The target is a MafI family immunity protein from Bacillota, possibly a single domain of it. The site is mostly helical, with acidic side chains set among nonpolar and aromatic ones.

Target sequence: MNMDIILDIAKRIKLPTKDIELIGEYLEYREWGIAFEVLCSAIEYDKIQISLVDYSEIKQIGEYMEMDKELWEVFKI

The binder is a nanobody, numbered sequentially along its chain.

Starting sequence: EVQLVESGGGLVQAGESLRLSCAASGSIDSTAVWGWYRQPPGKQREGVAAISGSGYTWYAESVKGRFAISKANAKNTVYLQMNSLRPEDTAVYYCKVYNRSGAYWGQGTQVTVSS

Co-folded model of the target and the binder:
């Protein structure tokens, strides 16, 4: 799976620049888990509104990487 | 408004161990990502290890199996245990914390490994 999608989602939903830069750094390290956690935490902490499509993509990534489902299940669509 | 203070650096011989500490002042939220970076002489700063808010860890390939990152949330402190040190680990080591208010760097601590 191409994990650049984590960065694409972050840009599409307009995360703060600091989060986008951190996500990019960890994708360069091939550390997808930290990059994904930053994406999810930023959405929750900043209360970013996301679409059902965005949520579905985030859920698919989290399940693929076997991450804790509470990272994205708190988003309430 | 977060200050980071590193400690634990020094001069050691190859094969020895050091433990670095980095303590934060101010409020660090539970989503914070902590990282250790190093700048070897004459080279650019590079990432060494990181630990996420949930405790997920990452290591640069050059240090895997020798270095271990950990944190003590109650003390707002991150650690780097450095075992089997090599001369190429010689660098100024920096801690960084990235929380919701921003990214903050420590001033660095020198680690020198002689052969």

All structures and binding effects here are computed, and would need testing at the bench. Each variant is compared with the parent, the best design so far.

## Threonine at 52

Q: In the binder's CDR2, S52 hydrogen bonds to target E37. What does S52->T do?

A: It is predicted to be damaging, and no reliable pose emerges. Threonine keeps the hydroxyl, but its extra methyl may crowd the site.

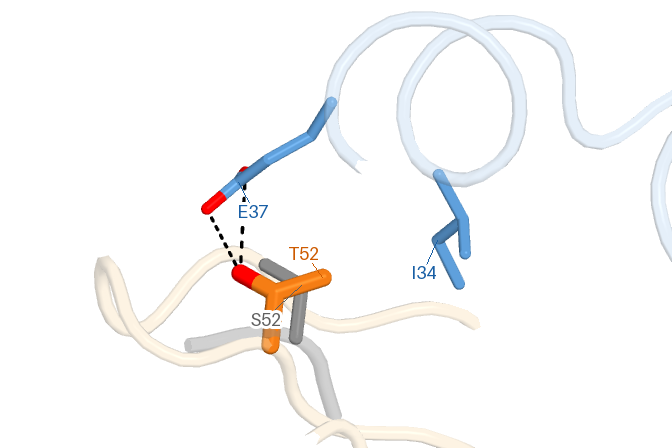
S52->T near target I34 and E37, with the old side chain gray, the new one orange and target residues blue. Throughout, dashed lines are the polar contacts of just the one model drawn; the description keeps to bonds found in a majority of the models.

## Tyrosine at 58

Q: Binder W58, in CDR2, rests against target Y26, Y29 and E31. Can W58->Y do that job?

A: The change is predicted to be damaging, leaving the pose uncertain. A single ring probably covers this patch less well.

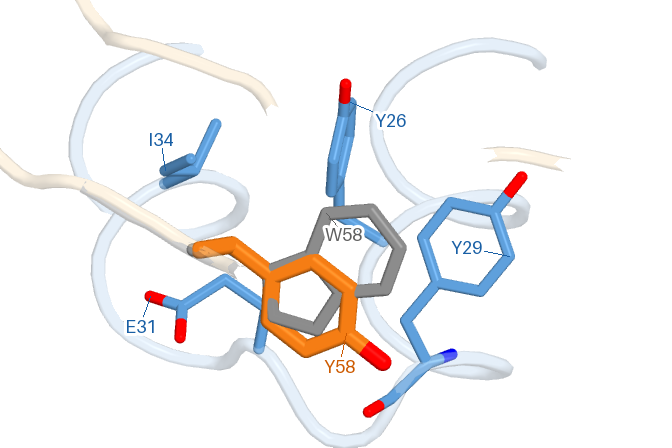
W58->Y, overlaid on the earlier design's pose, with target Y26, Y29, E31 and I34.

## Arginine at 98

Q: In CDR3, binder Y98 contacts target K18, D19 and L22, hydrogen bonding to D19 and to the K18 and D19 backbone. What about Y98->R?

A: This is predicted to be severely damaging, with no dependable pose. Arginine could pair with D19, but may be too long and too near the positive K18.

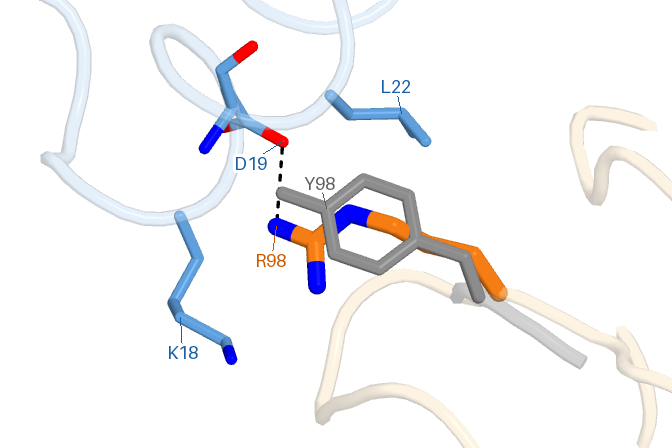
Y98->R beside target K18, D19 and L22.

## Isoleucine at 52

Q: What if S52->I replaces the binder serine that bonds to target E37?

A: The variant is predicted to be very damaging and finds no convincing placement. Isoleucine adds bulk and has no hydroxyl for the carboxylate, and both probably matter.

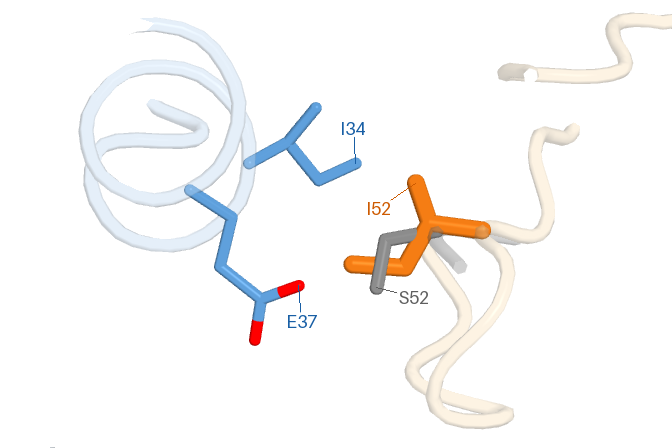
S52->I beside target I34 and E37.

## Histidine at 98

Q: How does Y98->H fare, replacing the binder ring that lies against target K18, D19 and L22?

A: It is predicted to be strongly advantageous and becomes the parent. H98 keeps that packing and hydrogen bonds to D19 and the K18 backbone, though no longer to the D19 backbone. The contacts alone do not explain the gain; a smaller polar ring may fit more comfortably.

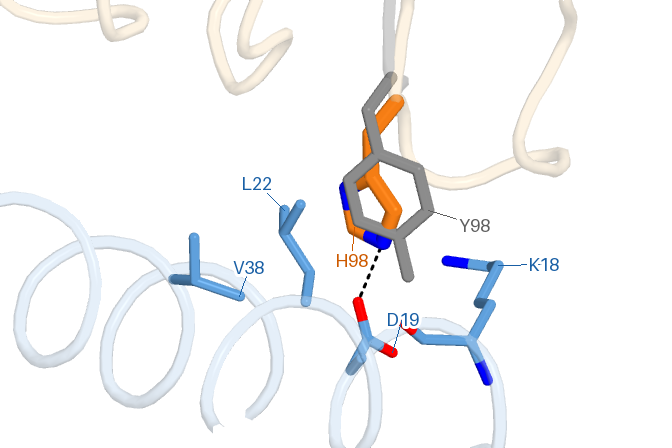
Y98->H among target K18, D19, L22 and V38.

## Glycine at 100

Q: Binder R100, in CDR3, forms salt bridges with target D19 and D46 and lies along A42 and Y45. Its backbone bonds to K18, whose like charge is close. What follows from R100->G?

A: The change is predicted to be highly damaging, and the pose becomes unreliable. Losing the salt bridges and packing likely outweighs any relief from repulsion.

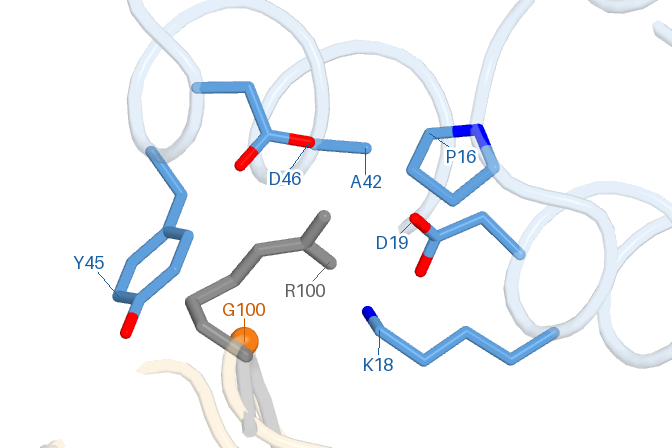
R100->G with target P16, K18, D19, A42, Y45 and D46.

## Phenylalanine at 58

Q: Does W58->F suit the patch of target Y26, Y29 and E31 that the binder's tryptophan covers?

A: It is predicted to be very damaging. F58 reaches the same residues, but binder H98 loses its K18 backbone bond and its packing against D19. The smaller ring may let the whole binder shift.

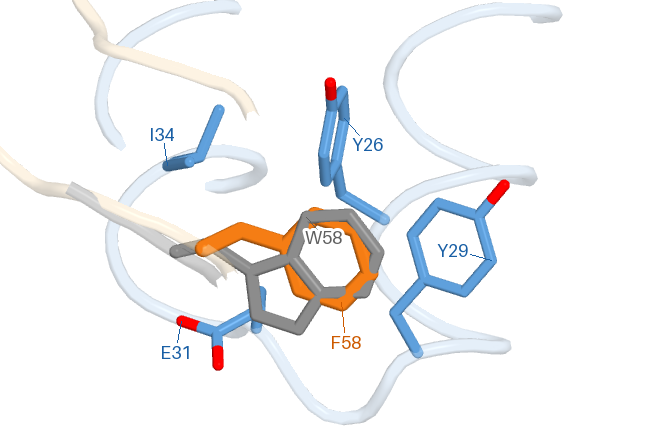
W58->F against target Y26, Y29, E31 and I34.

## Threonine at 52, with H98

Q: In this parent, binder S52 touches target I34 and bonds to E37. How does S52->T fare here?

A: It is predicted to be damaging. T52 keeps both contacts and also presses against E37, while binder G47 gains a backbone bond to target Y29 and binder W58 reaches I34. However, binder V33 leaves I34 and binder G53 loses its backbone bond to E37, suggesting that the methyl displaces the loop.

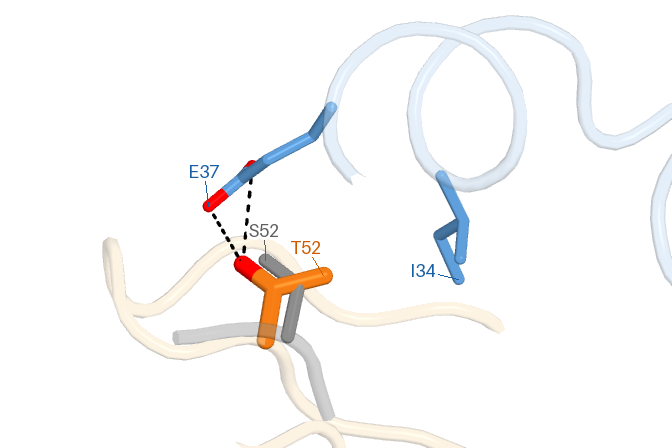
S52->T next to target I34 and E37.

## Asparagine at 100

Q: Can R100->N stand in for the binder arginine bridging target D19 and D46?

A: The swap is predicted to be severely damaging, with no settled pose. Asparagine is polar, but presumably lacks the reach and charge to engage both acids.

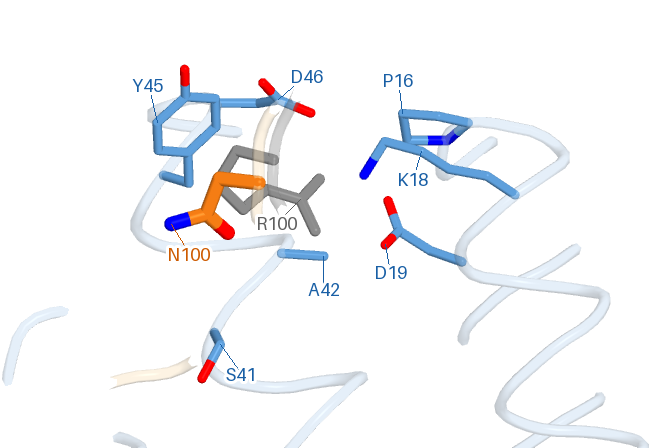
R100->N with target P16, K18, D19, S41, A42, Y45 and D46.

## Tyrosine at 58, with H98

Q: Binder W58 still lies against target Y26, Y29 and E31. What does W58->Y do in this parent?

A: Here it is predicted to be damaging, though less so than phenylalanine. Y58 touches the same residues, so the difference may lie in how much surface it covers.

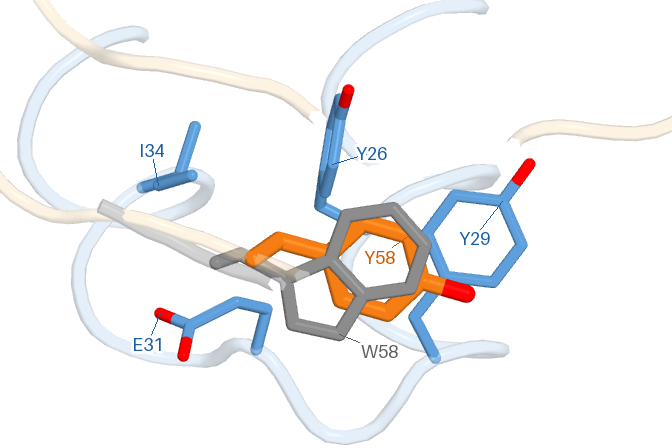
W58->Y against target Y26, Y29, E31 and I34.

## Aspartate at 58

Q: What happens when W58->D replaces the binder's ring beside target Y26, Y29 and E31?

A: The result is predicted to be highly damaging, without a trustworthy pose. Aspartate gives up the aromatic surface and probably repels E31.

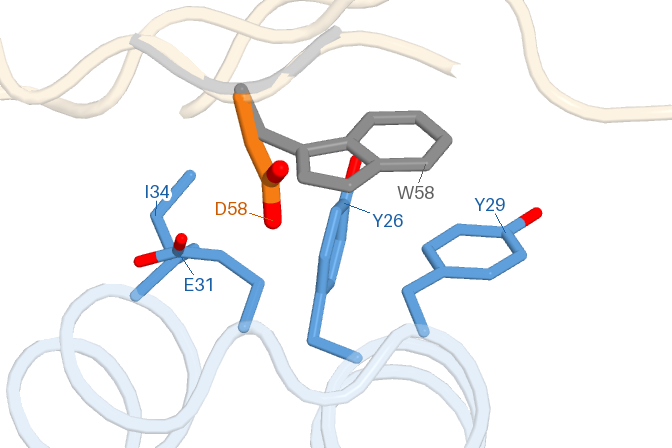
W58->D, overlaid on the earlier design's pose, with target Y26, Y29, E31 and I34.

## Methionine at 58

Q: Would W58->M serve where the binder's tryptophan meets target Y26, Y29 and E31?

A: It is predicted to be very damaging, and the binder's placement is uncertain. A flexible nonpolar chain seems a poor substitute for a broad, flat ring.

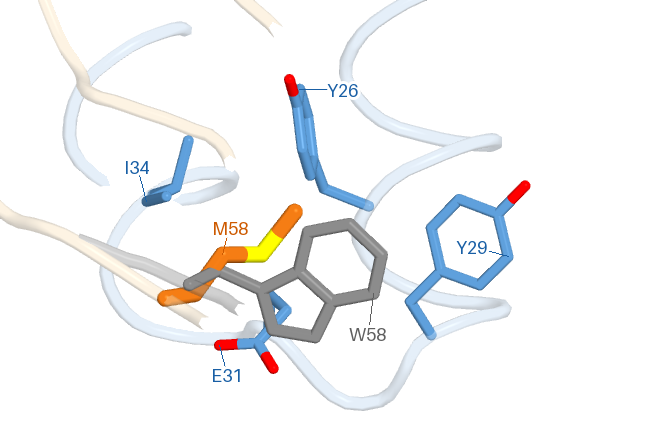
W58->M near target Y26, Y29, E31 and I34.

## Phenylalanine at 29

Q: Binder D29, in CDR1, makes no lasting contact with the target. What does D29->F bring?

A: This change is predicted to be severely damaging. F29 only grazes target Y45, and binder N99 loses its backbone bond to target K18. The ring may disturb the loops while burying little surface.

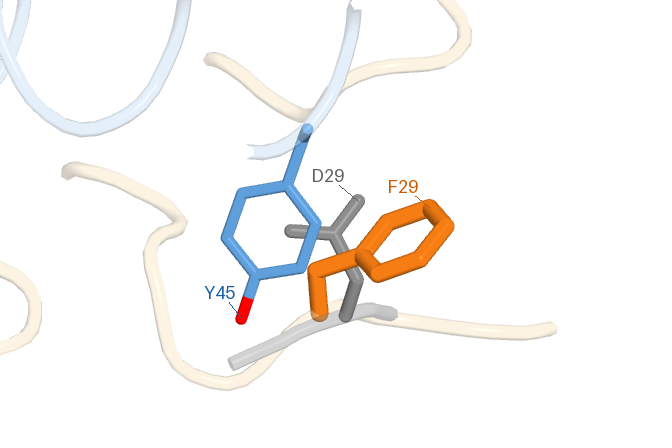
D29->F near target Y45.

## Serine at 56

Q: Binder Y56, in CDR2, leans on target M67. What is the effect of Y56->S?

A: It is predicted to be advantageous and joins H98 in the parent. S56 just brushes target I34 and E37, and binder V33 loses contact with I34. These contacts do not explain the gain, though removing bulk may help CDR2 settle.

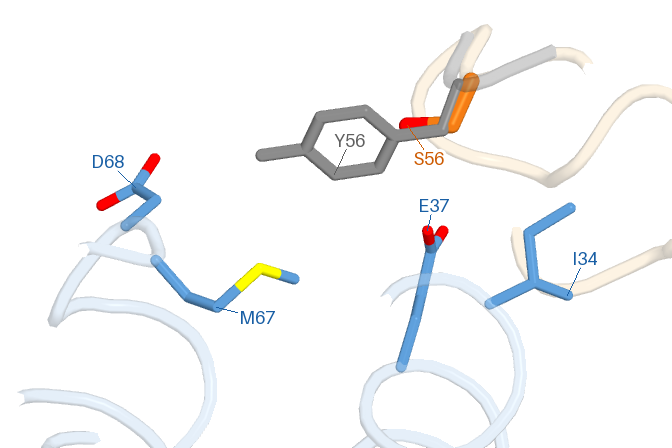
Y56->S with target I34, E37, M67 and D68.

## Lysine at 52

Q: Binder S52 touches target I34 and bonds to the acidic E37. How does S52->K compare?

A: Lysine is predicted to be very damaging, yielding no credible pose. Its charge complements E37, but its length probably cannot be accommodated.

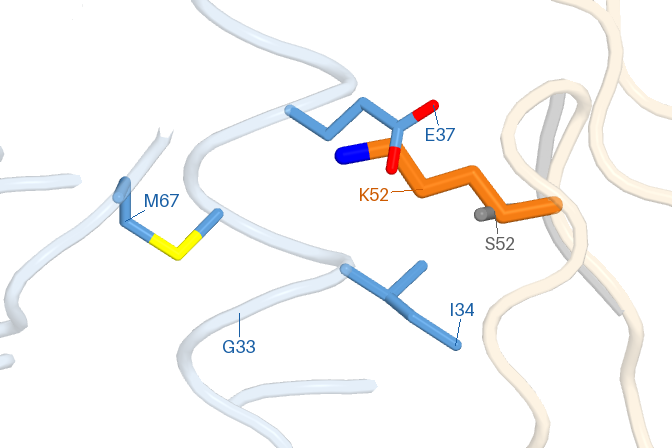
S52->K, overlaid on the earlier design's pose, with target G33, I34, E37 and M67.

## Glycine at 50

Q: Binder A50, in CDR2, sits against target Y26. What comes of A50->G?

A: The change is predicted to be advantageous and is carried forward. G50 hardly meets Y26, but binder V33 now packs against that ring, and binder S56 against target I34. Removing the methyl may let the surfaces nestle closer.

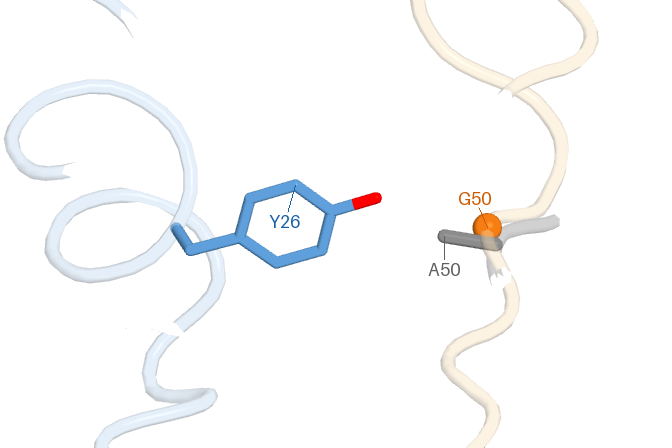
A50->G beside target Y26.

## Alanine at 56

Q: Binder S56 now rests on target I34. What does S56->A do?

A: It is predicted to be tolerated, with essentially no difference, so the parent keeps serine. A56 also contacts I34, suggesting that small size matters more here than the hydroxyl.

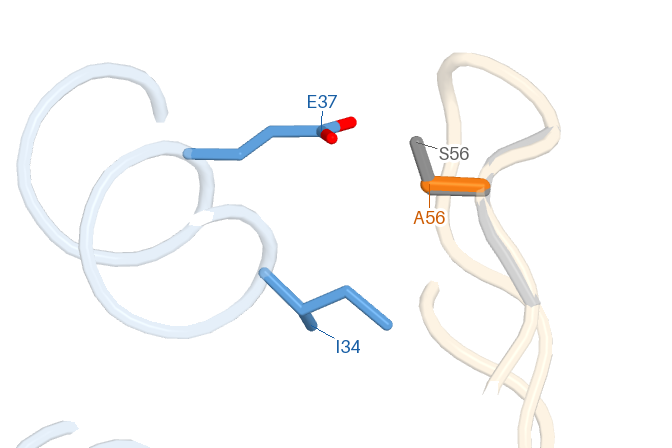
S56->A beside target I34 and E37.

## What the target wants

The best design carries A50->G + Y56->S + Y98->H. It is predicted to be strongly advantageous over the start, with a confidently modelled interface.

Final sequence: EVQLVESGGGLVQAGESLRLSCAASGSIDSTAVWGWYRQPPGKQREGVAGISGSGSTWYAESVKGRFAISKANAKNTVYLQMNSLRPEDTAVYYCKVHNRSGAYWGQGTQVTVSS

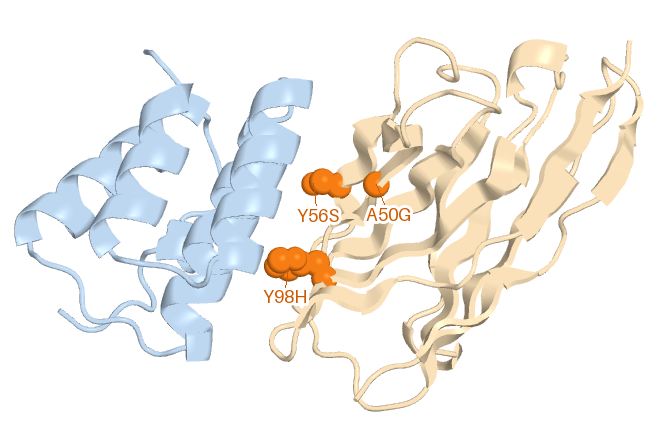
The final complex, target pale blue and binder pale orange, with side chains that differ from the start as orange spheres.

The predictions favor a binder with serine at 52, joining G53 and S54 in hydrogen bonding to target E37, and tryptophan at 58, covering target Y26, Y29 and E31. In CDR3 they favor histidine at 98, against target K18, D19 and L22, and arginine at 100, bridging target D19 and D46. Small residues suit the rest of the tested CDR2 positions: glycine at 50, and serine or alanine at 56. Binder S30, T31, V33 and Y37 also make contacts, but were never varied.

The predictions argue against enlarging binder position 52, shrinking 58, shortening and neutralizing 100, or placing phenylalanine at 29. Positive charge alone is not enough for this acidic site: lysine at 52 and arginine at 98 are both predicted to be very damaging.